Client: The target is a thioredoxin family protein from Hyalangium: MSGKPQEVNGEALARAVASSPVPVLVDLWAPWCAPCRAATPVVEAVGKAQAGRLLVLKLNTDEHPQAASALGVRGIPTFVVYAQGREVARRSGLMPRAEMERWVMEAQGGSAGMRT

The starting binder is: DRELERFIRELVAGLDDPEVVGFLIRGFLRRHGLRASPARLREIRRILERYGAASFEETVERILR

A model of the two together, with the target as the first chain:
């Protein structure tokens, strides 16, 4: 697993979240969204840094509006982390690479014992 | 069997990376306590062929083995 972000539709996203043995980072984006495009290299870098430990998916909200609606997407970019079939974190808006790396790591380690 | 076929169908309809597909099929088998027996690998191959993903076979089988 290279950690390279993979384009999905809503059904593949749901199946991946349900069956992935590793956490899933989802990038909800659209081609017209400049901050979404700016996030692409950030998401790619995060995925590469965690190759084999994180599955990275992208869903184009223009192409899959019903899936975006079902996920409750209000603005883009939106990033969601799933672990063991459950949403464990969600953030909207572009963030620097180091911040996204921390956020994803904290979401993965959201077991009991995490500090505030 | 029927759940596995539905799972693979939905994956290959919405994903076109055979490494990710193989990884997720492995995850599905593990979640259900299933082994990638030779018979199951043949079943998975037939499903991939049925849904237009025959090109994924080598990669998926390598991952599952």
């Amino acid at each position: 697993m290279s950690g390279k972000p993979q384009e999905v539709n809503g059904e593949a996203l749901a199946r991946a979240v349900a069956s992935s043995p590793v956490p899933v980072l989802v990038d909800l984006w659209a081609p017209w969204c400049a901050p979404c495009r700016a996030a692409t290299p950030v998401v790619e870098a995060v995925g590469k840094a965690q190759a084999g430990r994180l599955l990275v998916l992208k869903l184009n909200t223009d192409e899959h509006p019903q899936a975006a609606s079902a996920l409750g997407v209000r603005g883009i970019p939106t990033f969601v982390v799933y672990a063991q079939g459950r949403e464990v974190a969600r953030r909207s808006g572009l963030m620097p690479r180091a911040e996204m790396e921390r956020w994803v790591m904290e979401a993965q380690g959201g077991s009991a014992g995490m500090r505030t | 069997d029927r759940e596995l076929e539905r799972f693979i169908r939905e994956l290959v309809a919405g994903l076109d990376d055979p490494e990710v597909v193989g990884f997720l099929i492995r995850g599905f088998l593990r979640r259900h306590g299933l082994r990638a027996s030779p018979a199951r690998l043949r079943e998975i191959r037939r499903i991939l062929e049925r849904y237009g993903a025959a090109s994924f076979e080598e990669t998926v089988e390598r991952i599952l083995r």

Consultant: Every structure and binding outcome here is a prediction from computer-modelled interfaces, not a measurement.

Client: Would glutamate in place of the binder's Arg31 mature affinity?

Consultant: No, it erodes predicted affinity. Arg31, in the second helix, hydrogen bonds to the backbone of target Ala18 and rests against Ala18 and Ser19. Glutamate makes only a hydrogen bond to Ser19, probably because a carboxylate cannot donate to a backbone carbonyl. The starting design remains the parent.

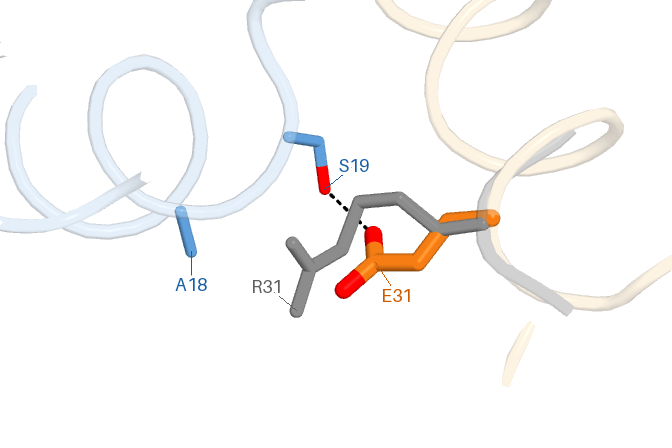
Glutamate in place of Arg31 near target Ala18 and Ser19, with the old side chain gray, the new one orange and target residues blue. Throughout, dashed lines are the polar contacts of just the one model drawn; only those that persist from model to model count as bonds in the text.

Client: Is complex formation favoured by arginine in place of Gly27?

Consultant: It is predicted to be strongly disfavoured. Gly27, in the same helix, grazes target Ser19 and Pro21, and with arginine no reliable binding arrangement emerges. The helix may lie too close to admit a long side chain.

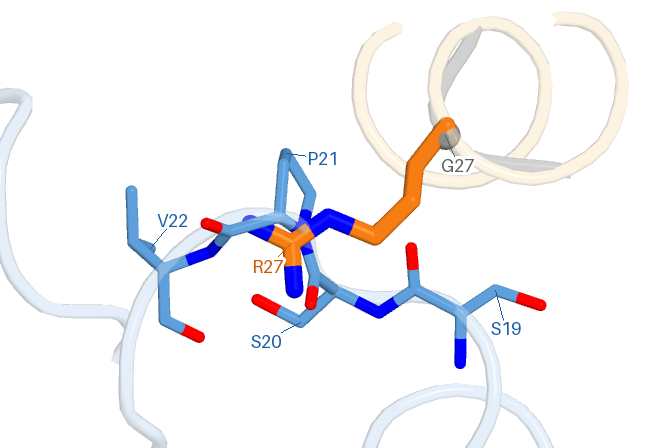
Arginine in place of Gly27, overlaid on the parent's pose, near target Ser19, Ser20, Pro21 and Val22.

Client: Is the candidate with tyrosine in place of Leu24 a poorer binder than the parent?

Consultant: Yes, far poorer in the predictions. Leu24 nestles against target Ala16, Ser20 and Leu55, while the tyrosine candidate has no dependable pose. Its rigid ring is probably too large for that space.

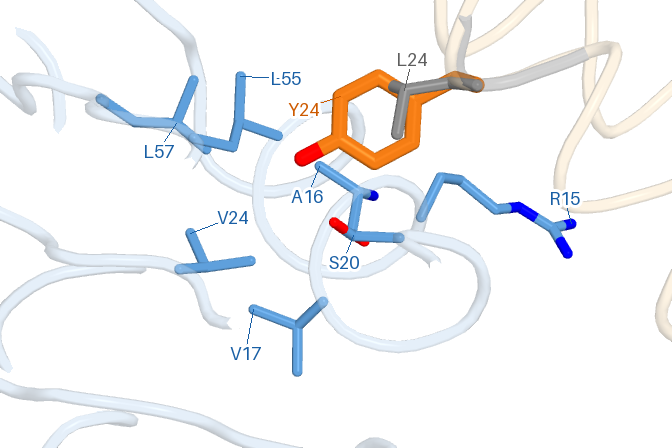
Tyrosine in place of Leu24, overlaid on the parent's pose, near target Ala16, Ser20 and Leu55.

Client: Would glutamate in place of Leu24 be worth keeping?

Consultant: No, predicted binding declines sharply, again without a convincing pose. Glutamate is nearer leucine's size, but would bury a charge beside target Ala16 and Leu55. Together, these candidates suggest the site needs both a compact shape and a nonpolar surface.

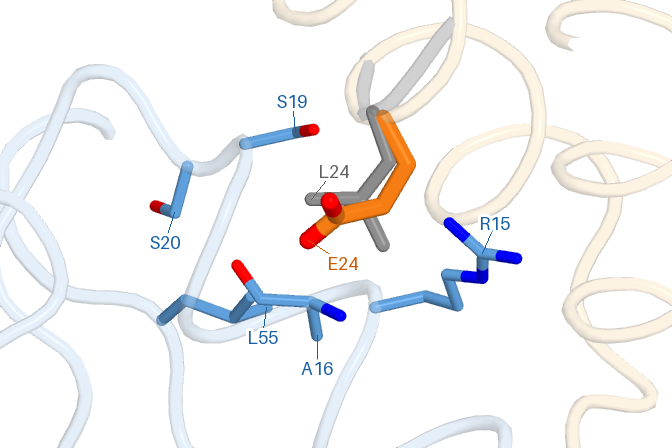
Glutamate in place of Leu24, overlaid on the parent's pose, near target Ala16, Ser20 and Leu55.

Client: How would binding shift with tyrosine in place of Phe23?

Consultant: It is expected to weaken greatly. Phe23, in the second helix, lies against target Met1, Pro21 and Val22, and tyrosine leaves the pose uncertain. Its added hydroxyl may crowd this nonpolar patch or lack a partner there.

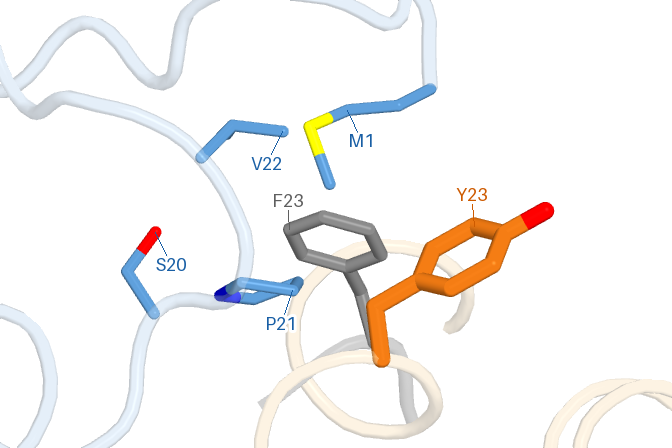
Tyrosine in place of Phe23 near target Met1, Pro21 and Val22.

Client: True or false: tyrosine in place of Phe28 would outperform the parent.

Consultant: True, according to the predictions. Either ring only brushes target Ser19 from the second helix, so the contacts do not explain the gain. A hydroxyl may simply suit the interface's edge. The Tyr28 candidate becomes the parent.

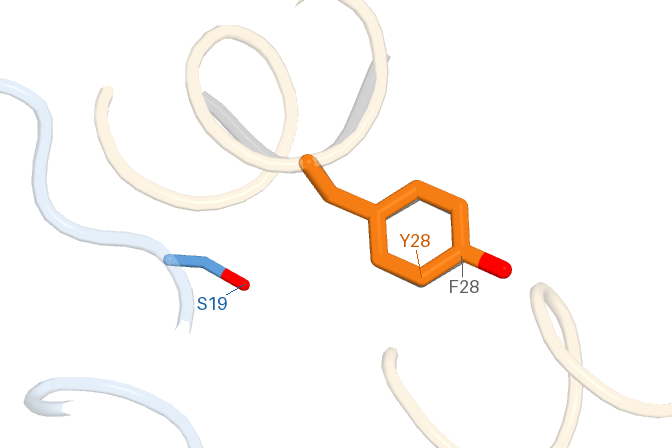
Tyrosine in place of Phe28 near target Ser19.

Client: Would phenylalanine in place of Leu15 mature affinity?

Consultant: No, it severely erodes predicted affinity. Leu15, in the loop between the first two helices, fits against target Gln6, Val8 and Ala12. Phenylalanine yields no trustworthy pose, suggesting that hydrophobicity is insufficient without the right shape.

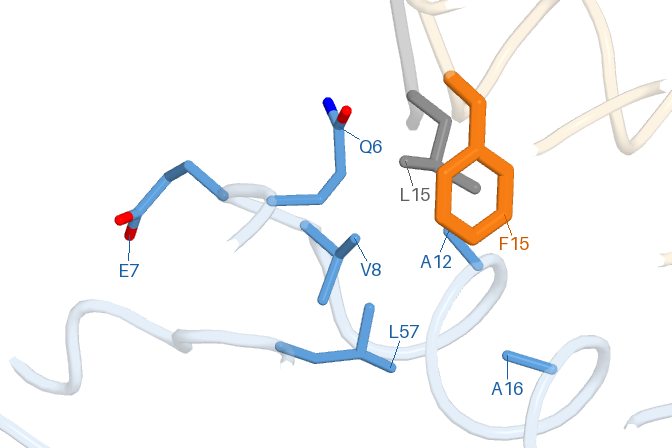
Phenylalanine in place of Leu15 near target Gln6, Val8 and Ala12.

Client: Does glutamine in place of Leu15 favour complex formation?

Consultant: It heavily disfavours it in the model, with no reliable pose. Glutamine is roughly leucine's size, but its amide is presumably costly to bury against target Val8 and Ala12.

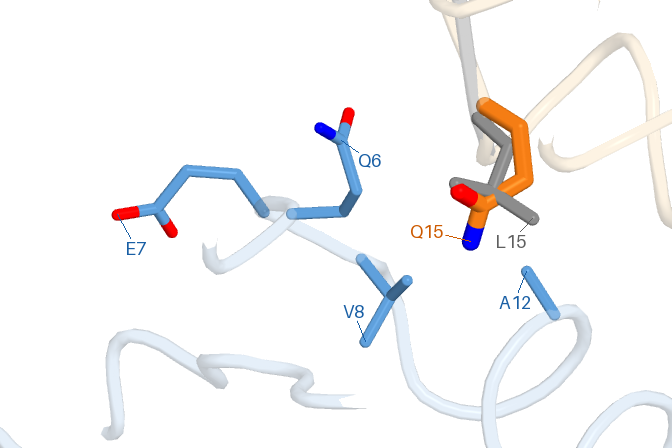
Glutamine in place of Leu15, overlaid on the parent's pose, near target Gln6, Val8 and Ala12.

Client: Does tryptophan in place of Glu3 make a poorer binder?

Consultant: Yes, a poorer one is predicted. Glu3, early in the first helix, forms a salt bridge with target Arg15. Tryptophan gives up that charge pairing and finds no lasting contact in exchange.

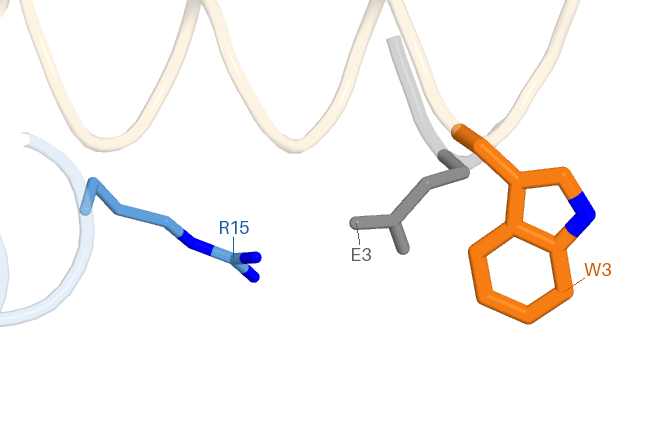
Tryptophan in place of Glu3 near target Arg15.

Client: Would aspartate in place of Glu3 be worth adopting?

Consultant: No, modelled binding declines. Aspartate keeps the negative charge, yet the bridge to target Arg15 disappears and nothing stable replaces it. Being one carbon shorter, it probably cannot reach.

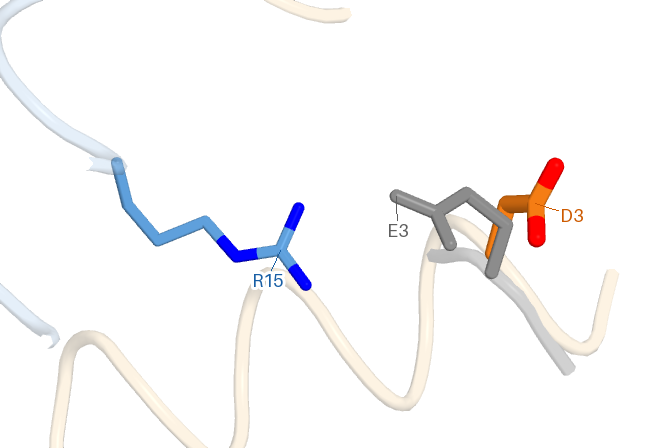
Aspartate in place of Glu3 near target Arg15.

Client: What happens to binding with isoleucine in place of Leu11?

Consultant: It is predicted to weaken considerably. Leu11, in the first helix, lightly touches target Ala12, Arg15 and Ala16. Isoleucine leans on Arg15, and the binder's Asp17 loses its hydrogen bond to target Gln6. Branching next to the backbone may disturb how the helix and adjoining loop sit.

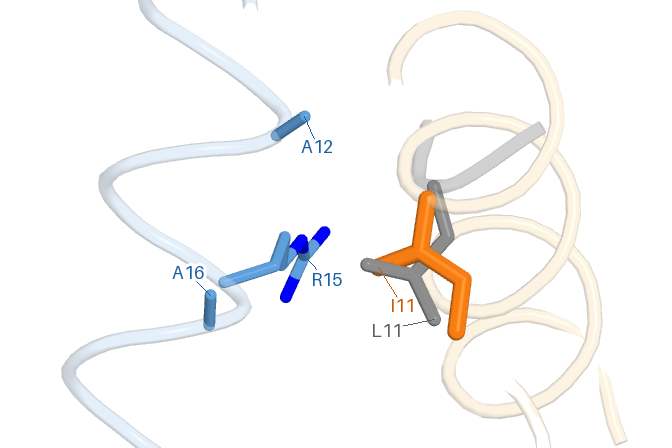
Isoleucine in place of Leu11 near target Ala12, Arg15 and Ala16.

Client: True or false: isoleucine in place of Gly14 would beat the parent.

Consultant: False, it is expected to fall far short. Gly14 ends the first helix, skimming target Glu7, Val8 and Ala12 and making a backbone-to-backbone hydrogen bond with Asn9. Isoleucine gives no credible pose, probably because its bulk prevents that close approach.

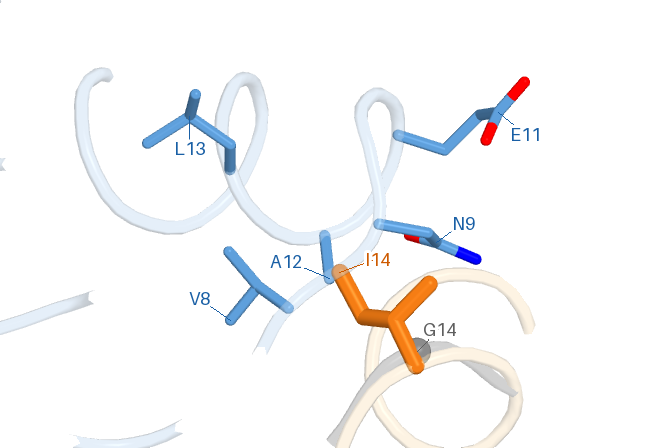
Isoleucine in place of Gly14, overlaid on the parent's pose, near target Val8, Asn9 and Ala12.

Client: Is serine in place of Phe7 an affinity-maturing mutation?

Consultant: No, computed affinity drops steeply, and the pose becomes uncertain. From the first helix, Phe7 covers target Arg15 and Ser19. Serine is likely too small to replace that broad ring surface.

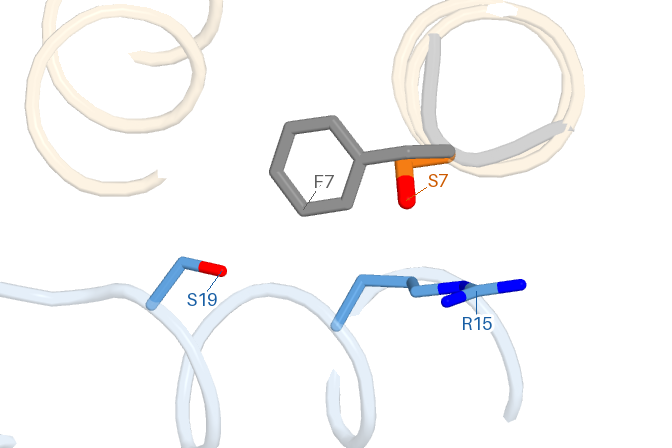
Serine in place of Phe7, overlaid on the parent's pose, near target Arg15 and Ser19.

Client: Is complex formation favoured by methionine in place of Phe23?

Consultant: Disfavoured, the predictions say. Methionine still meets target Met1, Pro21 and Val22. Elsewhere, the binder's Asp16 gains hydrogen bonds to target Gln6, and its Glu19 gains one to the Met1 backbone. However, Glu3 and Glu10 lose their salt bridges to target Arg15, and Asp17 its bond to Gln6. The flexible side chain may let the binder settle differently than the ring does.

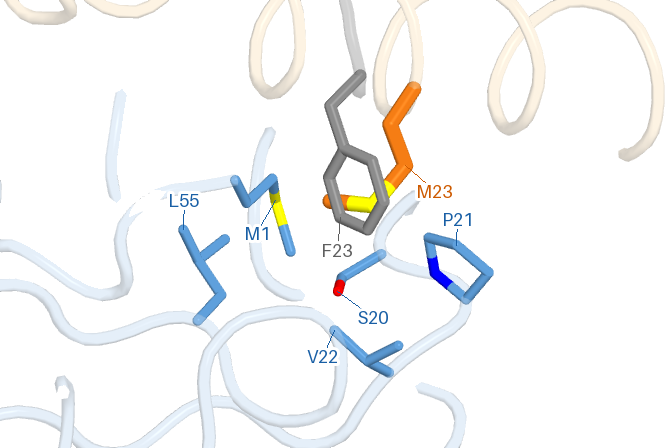
Methionine in place of Phe23 near target Met1, Pro21 and Val22.

Client: Is the candidate with lysine in place of Arg31 a poorer binder?

Consultant: No, it is predicted to be better. Lysine keeps the hydrogen bond to the backbone of target Ala18. With the glutamate result, this suggests a positive donor suits the site, though the contacts do not show why lysine beats arginine. Lys31 joins Tyr28 in the parent.

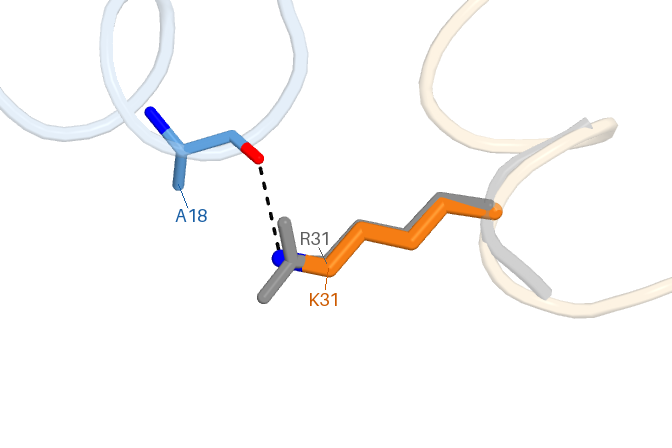
Lysine in place of Arg31 near target Ala18.

Client: Would glutamate in place of Asp17 be worth keeping?

Consultant: Yes, predicted binding improves. Asp17, in the loop, both touches and hydrogen bonds to target Gln6. Glutamate keeps the touch without the bond, so that bond appears dispensable, and the contacts leave the gain unexplained. Glu17 is carried forward.

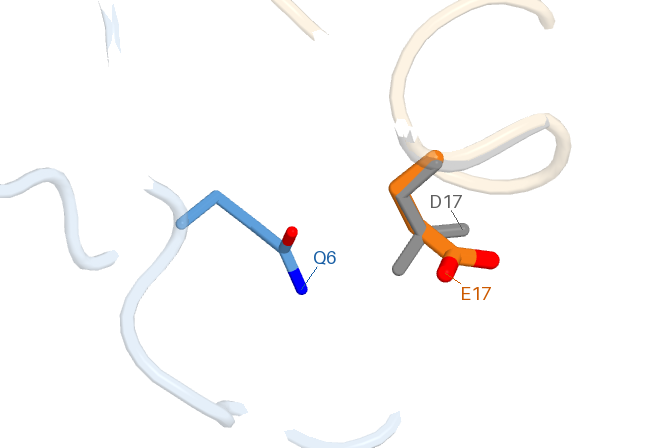
Glutamate in place of Asp17 near target Gln6.

Client: Which design is best overall?

Consultant: The one combining Glu17, Tyr28 and Lys31, which has a confidently modelled interface and is predicted to bind far better than the starting design: DRELERFIRELVAGLDEPEVVGFLIRGYLRKHGLRASPARLREIRRILERYGAASFEETVERILR

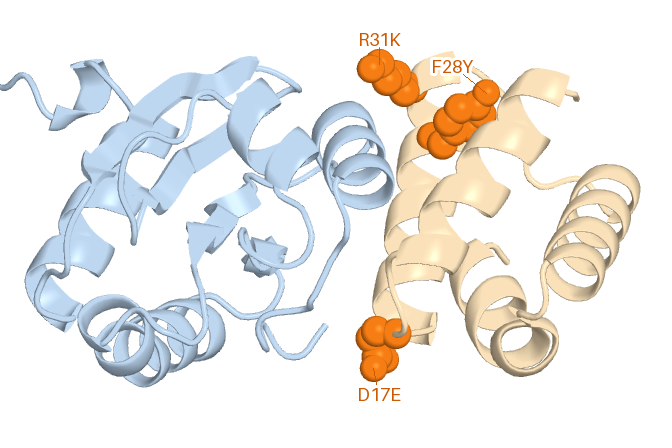
The whole final complex, with the target pale blue, the binder pale orange and side chains differing from the start as orange spheres.

Client: What does this target want from a binder?

Consultant: The predictions favour closely fitted nonpolar side chains: Leu15 against target Gln6 and Val8, Leu24 against Ala16, Ser20 and Leu55, Phe23 against Met1, Pro21 and Val22, and Phe7 over Arg15 and Ser19. The binder's Val20, never varied, also meets target Met1, Gln6 and Leu55. Glycine is preferred at binder positions 14 and 27, where the partners come close, and leucine over isoleucine at 11.

Around that core, they favour glutamates near target Arg15, at binder positions 3 and 10, although only Glu10 shows the salt bridge in the final model. The gains come at the margins, from Glu17 beside target Gln6, Tyr28 near Ser19 and Lys31 donating to the Ala18 backbone.

They argue against aromatic or polar replacements for Leu15 and Leu24, altering Phe23's ring, shrinking Phe7, adding bulk at the glycines, shortening Glu3 or putting a negative charge at 31.